Nanobody design against a YodL-like protein

The nanobody covered a surface of the target, a YodL-like protein from Bacillaceae, where loops met helix and strand residues. Aromatic and aliphatic side chains lay there among polar and charged ones.

Target sequence: MVRLWGKKMWMAKRVYEAVIFQTPRFGETKGYRQVCRITVTAADHREALSTLYRMFNVADLMPKNCQARFMGTGDIVLIDEGRKGQTYYRLCPDGWKPVERQRVC

Starting nanobody: QVQLVQSGGGLVQAGGSLRLSCAASVRGSSIQSMGWYRQAPGKQRELVADITSDGNTNYADSGKGRFTISRDNAKNTVYLQMNRLKPEDTAVYYCHALVFTSPFEGAWGQGTQVTVSS

The two are predicted to dock like this:
């Protein structure tokens, strides 16, 4: 008799440092400022960004020490991996897209 | 794939009101946010307002205080109530949805003309 074995997809979680940038007013395309620095535990950048989006859109999960709007289109997240590099993502209408650092300043 | 079907719009005198509707074909929680963009002739498409599945709203300055976005989760439908309309609000209005896939992708409605006469 063949038994069906459970297949676990084990994905090691990491702690990422993330920095949230927002413009002073919603819908602007420049003038980004840092509004929050936080850690997130995730398996990769995709999971980290999804976790941060939820965290910044559920009031009870929102960091109280940050002056951030609910996360939305146009916002930028830096995932800071130190020596491994820094990757900036902007939430565009078609999803999270990597952006160059110059677009943050 | 998510399909967005818009309704509403048309011609209205300045100071009037219109309500736009946008229904999404996808059931369940895969839609993370919905919103409205607009594009006037010769201009770039600009964000007007958005609303998340949790009901959080954002408004661009152009319609702030005059426009209200709302969502009926049971119908997967978003509405834009536009009050005190001005001729500069004349544009094609596009519904947009941000959909959780891997991790997010966008969908657009067909567009609806709003014309505000002076």
């Amino acid at each position: 008799m063949v038994r069906l074995w459970g297949k676990k997809m084990w994905m090691a979680k990491r702690v990422y440092e993330a920095v949230i940038f927002q413009t002073p007013r919603f819908g602007e395309t420049k003038g980004y400022r840092q509004v929050c620095r936080i850690t997130v535990t995730a398996a990769d950048h995709r999971e980290a960004l999804s976790t941060l989006y939820r965290m910044f859109n559920v009031a009870d999960l929102m960091p109280k020490n940050c002056q951030a709007r609910f996360m939305g289109t146009g916002d930028i997240v830096l995932i800071d991996e130190g020596r491994k590099g820094q990757t900036y993502y902007r939430l565009c209408p078609d999803g999270w897209k990597p952006v160059e650092r110059q677009r943050v300043c | 794939q998510v399909q967005l079907v818009q309704s509403g719009g048309g011609l209205v005198q300045a100071g009037g009101s219109l309500r736009l509707s946008c229904a999404a074909s996808v059931r369940g929680s895969s839609i993370q946010s919905m919103g409205w963009y607009r594009q006037a002739p010769g201009k770039q498409r600009e964000l007007v307002a958005d609303i998340t599945s949790d009901g959080n709203t954002n408004y661009a300055d152009s319609g702030k205080g005059r426009f209200t976005i709302s969502r009926d989760n049971a119908k997967n439908t978003v509405y834009l109530q536009m009050n005190r309309l001005k001729p500069e609000d004349t544009a094609v209005y596009y519904c947009h949805a941000l959909v959780f896939t891997s991790p997010f992708e966008g969908a657009w409605g067909q567009g609806t003309q709003v014309t505000v006469s002076s």

Nothing was measured in a laboratory: the structures and every outcome came from computational prediction. Numbering ran sequentially along each chain, not by an antibody scheme.

At the start, binder Gln32 in CDR1 lay against target Tyr53. CDR2 covered target Phe26, Asn57 and Phe70, while CDR3 reached target Arg46, Tyr53, Leu91, Pro93 and Trp96. The framework also met target Phe26 and Pro93, and its Asp61 formed a salt bridge with target Arg25. Each trial made changes to the best binder so far, called the working design.

1. The variant with Tyr59Phe, Phe100Tyr and Phe104Tyr showed a large loss of predicted affinity. In CDR3, Phe104 had rested against target Tyr53, Leu91 and Trp96, while binder Tyr59 and Phe100 had only grazed the surface. The variant could not be placed reliably, so its contacts were unknown. An added hydroxyl may have suited that hydrophobic patch poorly.

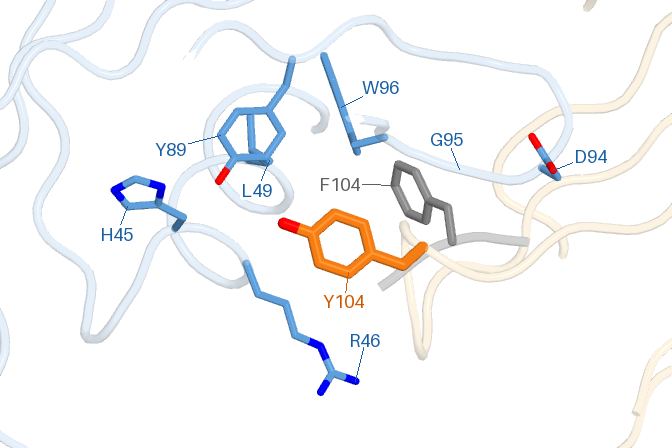
Binder change Phe104Tyr, with the old side chain in gray, the new one in orange, and target residues including Arg46, Leu49 and Trp96 in blue. These views use one predicted model apiece and draw its polar contacts as dashes; the text counts only contacts that most of the models share.

2. Asp54Asn, Tyr59Leu and Phe104Ile were predicted to be unfavorable for binding. In CDR2, Asn54 gained a hydrogen bond to the backbone of target Asn57. However, binder Ile104 kept only target Tyr53, losing Leu91 and Trp96, and binder Ser102 lost its hydrogen bond to target Arg46. The smaller, branched side chain apparently covered the patch less well than the ring.

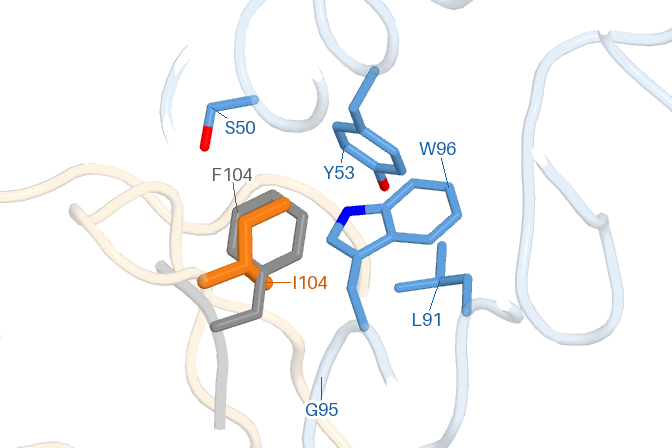
Binder change Phe104Ile with target Tyr53, Leu91 and Trp96.

3. Leu98Gly and Gly106Arg, placed in the working design, shifted predicted binding sharply for the worse. Within CDR3, Leu98 had leaned on target Leu91, and Gly106 had skimmed target Pro93 and Asp94. No dependable complex emerged. Glycine could have left a cavity and loosened the loop, or arginine could have crowded the target.

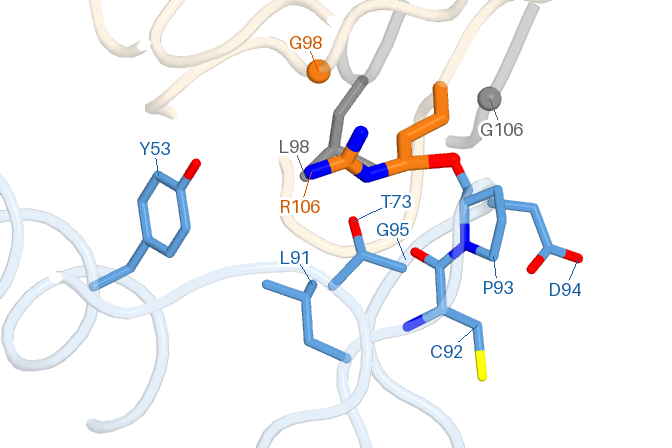
Binder changes Gly106Arg and Leu98Gly with target Leu91, Pro93 and Asp94.

4. Ser33Ala, Asp54Ser and Asn56Thr gave a large loss of computed affinity. Asn56 in CDR2 had hydrogen-bonded to both the backbone and side chain of target Asn57 and lain against target Phe70; the other changed residues had made only glancing contact. The new arrangement was uncertain, but threonine plausibly lacked the reach and bonding pattern of the amide.

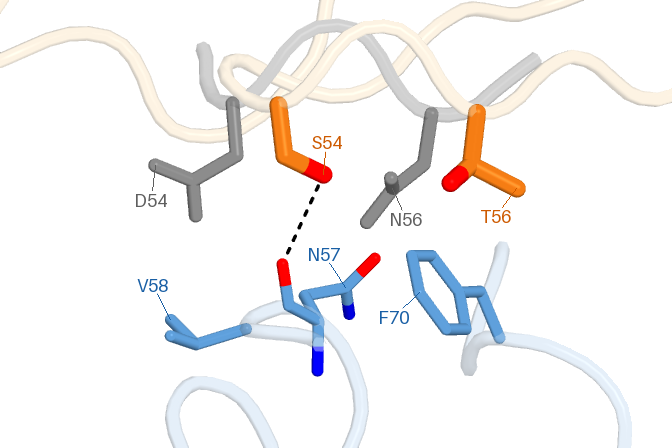
Binder changes Asn56Thr and Asp54Ser with target Asn57, Val58 and Phe70.

5. Asp50Thr, Asn56Met and Leu98Ile were unfavorable for modelled binding. Binder Thr50 still met target Phe26, and binder Met56 kept target Phe70 but lost the hydrogen bonds to target Asn57. The nanobody shifted, bringing its Ile98 against target Tyr53 instead of Leu91, and its Gln32 against target Asn57. Binder Ser102 and Phe104 lost their hold on target Arg46 and Tyr53, respectively. The new packing seemingly did not repay these losses.

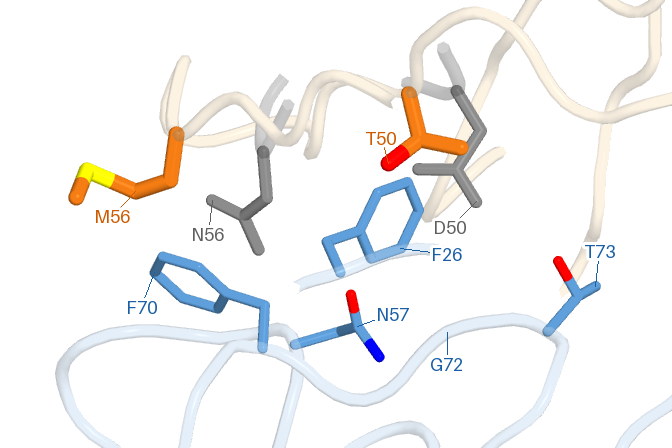
Binder changes Asn56Met and Asp50Thr with target Phe26, Asn57 and Phe70.

6. Introducing Asp54Glu, Tyr59Phe and Leu98Asp greatly weakened predicted binding. The variant had no trustworthy position on the target. Aspartate put a charge where binder Leu98 had met target Leu91, and burying a carboxylate without a partner is usually costly, although the CDR2 changes may also have contributed.

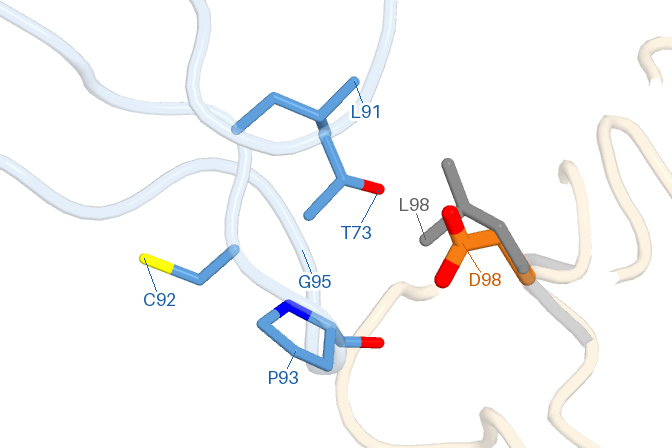
Binder change Leu98Asp, laid onto the earlier design's pose, with target Thr73, Leu91 and Pro93.

7. The variant with Tyr59Trp, Leu98Ile and Pro103Ser showed a steep drop in predicted affinity. Binder Leu98 and Pro103 had rested on target Leu91 and Arg46, respectively, and the new contacts could not be established. Isoleucine at 98 had now appeared in two losing variants, hinting that shape mattered there as well as hydrophobicity.

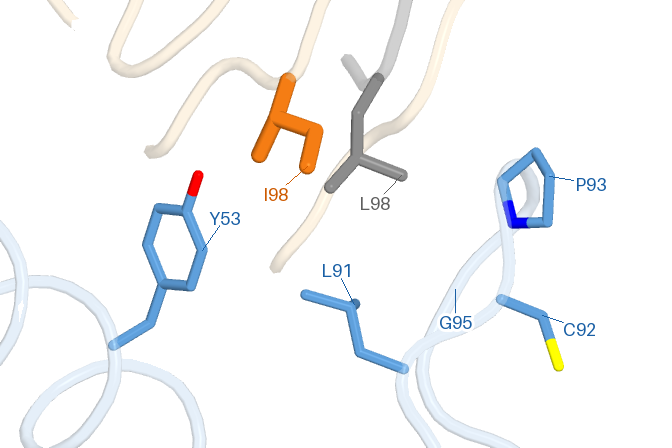
Binder change Leu98Ile with target Tyr53, Leu91 and Pro93.

8. Asp54Ile, Asn58Val and Leu98Ser were computed to be strongly unfavorable for binding. Asn58 in CDR2 had lain against target Phe26, and binder Leu98 against target Leu91. Without a reliable complex the cause remained open, but a small, polar serine seemed a poor substitute for leucine's hydrocarbon surface.

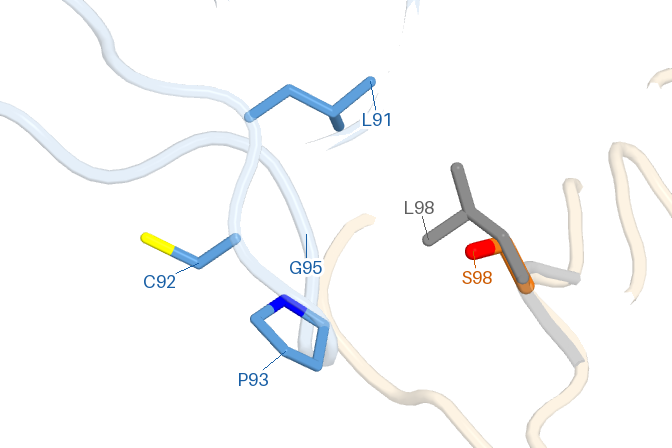
Binder change Leu98Ser, laid onto the earlier design's pose, with target Leu91, Cys92 and Pro93.

9. Placing Asp54Ser, Phe100Tyr and Phe104Arg in the working design made predicted binding much weaker. No convincing arrangement was found. Arginine replaced a rigid, nonpolar ring with a flexible, charged chain, which probably fitted less well among target Tyr53, Leu91 and Trp96. The starting nanobody remained the working design.

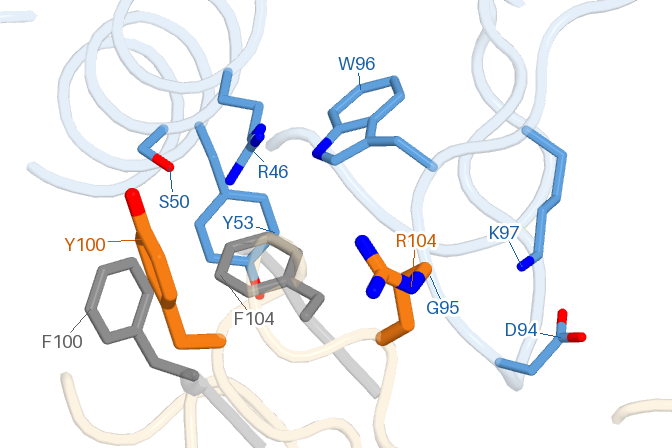
Binder changes Phe104Arg and Phe100Tyr, laid onto the earlier design's pose, with target Ser50, Tyr53 and Trp96.

10. Ser102Asp and Pro103Ser gave a gain in predicted affinity. Both lay in CDR3 beside target Arg46. Binder Ser102 had hydrogen-bonded to that arginine, and Asp102 did so through its backbone, while Ser103 touched it more lightly than proline had. These contacts did not explain the gain, though a negative charge near arginine or a freer loop may have helped. Both changes were carried forward.

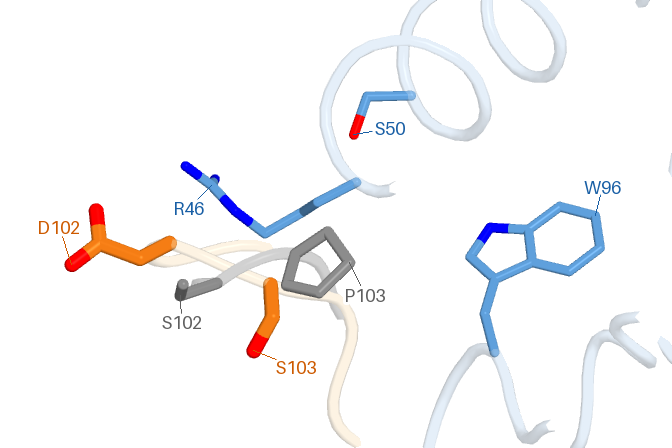
Binder changes Pro103Ser and Ser102Asp with target Arg46, Ser50 and Trp96.

11. Ser33Ala, Asn58His and Val99Ile were predicted to be favorable for binding. His58 in CDR2 kept the contact with target Phe26, added packing against target Phe70 and hydrogen-bonded to that residue's backbone. Framework Leu47 also reached target Thr73. Binder Ala33 still only brushed target Tyr53, and position 99 still made no lasting contact. Histidine, both aromatic and polar, was the likeliest contributor, though it was not tested alone. All three changes were kept.

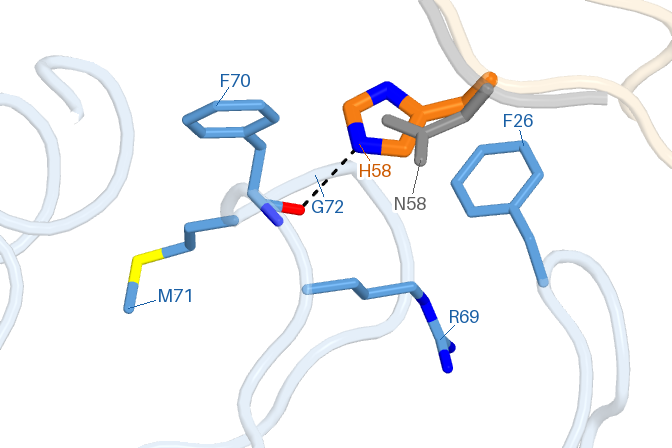
Binder change Asn58His with target Phe26 and Phe70.

12. Asp54Asn, Ser103Gly and Phe104Ile, added to the working design, lowered predicted binding greatly. Binder Asn54 again bonded to the backbone of target Asn57, and binder Gly103 skimmed target Arg46 and Ser50. Binder Phe104 had by now been resting on target Ser50, Tyr53 and Trp96; isoleucine exchanged Ser50 for Gly95. Framework Leu47 lost target Thr73. Losing the ring while loosening the loop may have been costly, but the contacts hardly explained so large a fall.

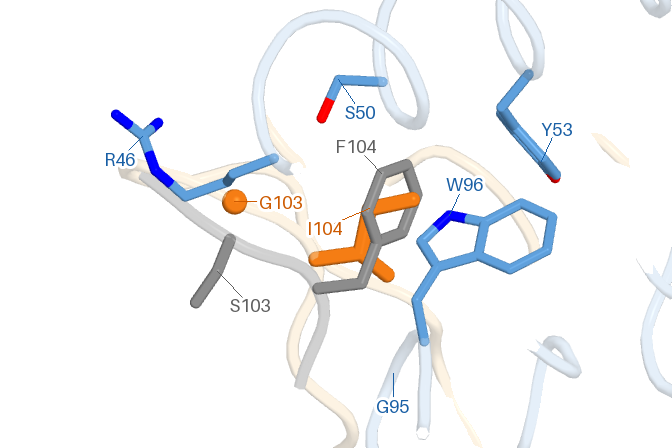
Binder changes Phe104Ile and Ser103Gly with target Arg46, Ser50, Tyr53 and Trp96.

13. The variant with Gln32Ile and Met34Ile showed a large loss of modelled affinity. In CDR1, Gln32 had lain against target Tyr53, whereas Met34 had made no persistent contact. The new complex was too uncertain to interpret. This methionine usually points into a nanobody's core, so replacing it might have disturbed the support for the loop.

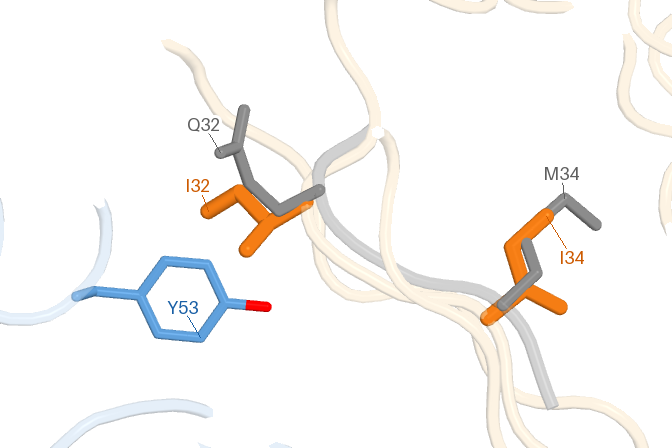
Binder changes Gln32Ile and Met34Ile, laid onto the earlier design's pose, with target Tyr53.

14. Phe100Asn, Ser103Asp and Glu105Lys were unfavorable for computed binding. In CDR3, Phe100 had been resting on target Ser50, and asparagine lost that contact. Binder Asp103 pressed more closely against target Arg46, while binder Lys105, like the glutamate before it, only grazed target Pro93 and Asp94. The apparently complementary charges formed no salt bridge and may not have offset the missing ring.

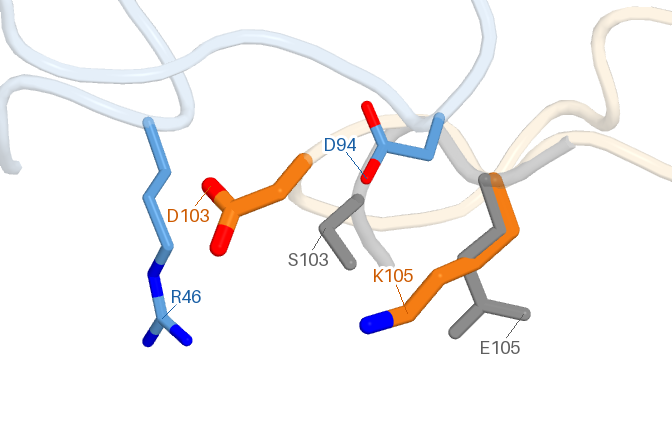
Binder changes Ser103Asp and Glu105Lys with target Arg46 and Asp94.

15. Putting Tyr59Thr, Phe104Trp and Glu105Asp into the working design sharply weakened predicted binding. Binder positions 59 and 105 had been marginal contacts, and the variant could not be positioned with confidence. Tryptophan preserved aromatic character but may have been too bulky for the space beside target Ser50, Tyr53 and Trp96.

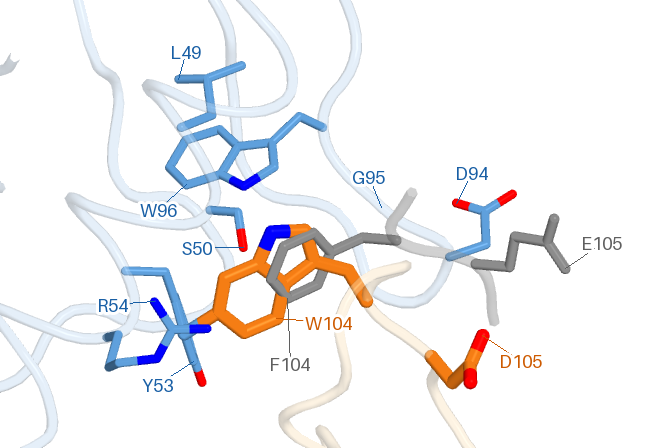
Binder changes Phe104Trp and Glu105Asp with target Ser50, Tyr53, Asp94 and Trp96.

16. Phe104Glu and Gly106Ala gave a loss of predicted affinity. Binder Glu104 no longer engaged the target, while Ala106 settled against target Asp94 and framework Leu47 lost target Thr73. Binder Phe100 moved from target Ser50 onto Tyr53, Leu91 and Trp96. That another phenylalanine took over suggested a preference for a ring at this patch, and may have limited the damage.

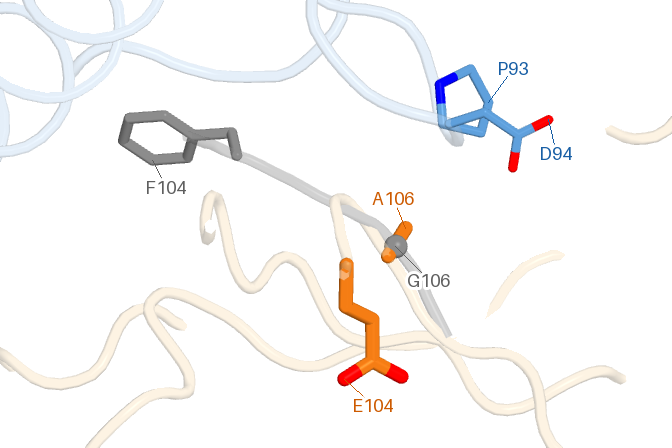
Binder changes Phe104Glu and Gly106Ala, with the old binder laid onto the new pose, beside target Pro93 and Asp94.

17. Asp50Glu and Tyr59Leu were predicted to be highly unfavorable for binding. In CDR2, the longer Glu50 turned faint contacts into packing against target Phe26 and a hydrogen bond to target Thr73, while Leu59 lost touch with target Phe26. Meanwhile binder Asn56 lost its hydrogen bonds to target Asn57. A local gain had apparently come at the price of a more valuable interaction nearby.

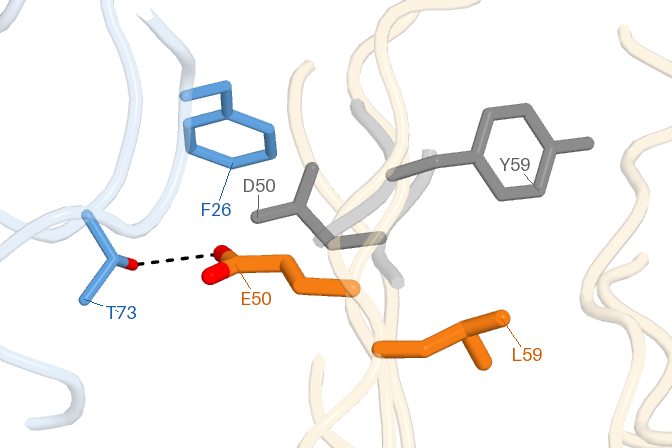
Binder changes Asp50Glu and Tyr59Leu with target Phe26 and Thr73.

18. Ser29Val, Gln32Ile and Asp54Gly, placed in the working design, shifted predicted binding favorably. Binder Ile32 met target Tyr53 as glutamine had, but with a wholly nonpolar side chain; binder Val29 and Gly54 made no stable contact. In CDR3, Ser103 gained a backbone-to-backbone hydrogen bond with target Trp96, while Leu98 left target Tyr53 and Phe100 left target Ser50. No single change could be credited, but the result cast suspicion on Met34Ile in trial 13. All three changes were kept.

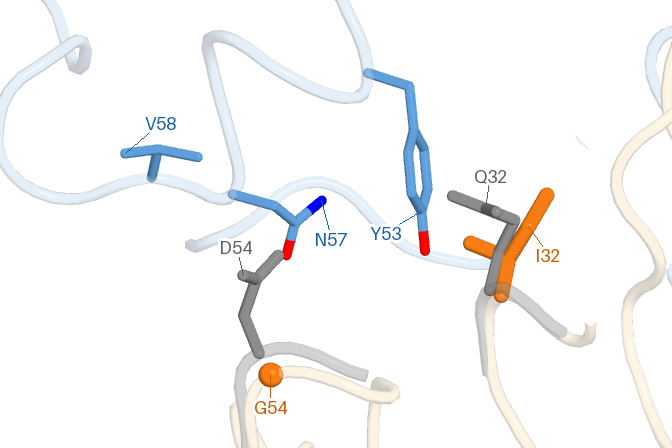
Binder changes Gln32Ile and Asp54Gly with target Tyr53, Asn57 and Val58.

The best design combined Ser29Val, Gln32Ile, Ser33Ala, Asp54Gly, Asn58His, Val99Ile, Ser102Asp and Pro103Ser. It was modelled with a confident interface and predicted to bind far better than the starting nanobody.

Final nanobody: QVQLVQSGGGLVQAGGSLRLSCAASVRGVSIIAMGWYRQAPGKQRELVADITSGGNTHYADSGKGRFTISRDNAKNTVYLQMNRLKPEDTAVYYCHALIFTDSFEGAWGQGTQVTVSS

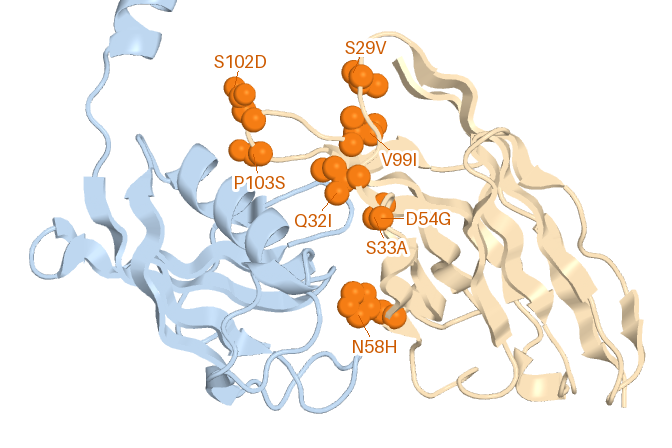
The whole final complex, with the target in pale blue, the binder in pale orange and the side chains that differ from the start as orange spheres.

The predictions favored keeping binder Phe104 against target Ser50, Tyr53 and Trp96, binder Leu98 against target Leu91, and the amide of binder Asn56 bonded to target Asn57. Every variant that replaced one of these fared worse, although each carried other changes too. Binder Tyr37, His96 and Trp108 around target Pro93, Leu47 on target Phe26 and Thr73, and Asp61 paired with target Arg25 also carried the interface but were never varied.

Around that core, the favored combinations had histidine at binder position 58 to pack and hydrogen-bond at target Phe70, a nonpolar side chain at 32 against target Tyr53, and aspartate and serine at 102 and 103 near target Arg46 and Trp96. The predictions argued against adding charge or polarity, or altering size or branching, at binder positions 98 and 104. They also disfavored every combination that replaced binder Asp50, Tyr59, Phe100 or Gly106, and any new contact gained at the expense of the hydrogen bonds from binder Asn56.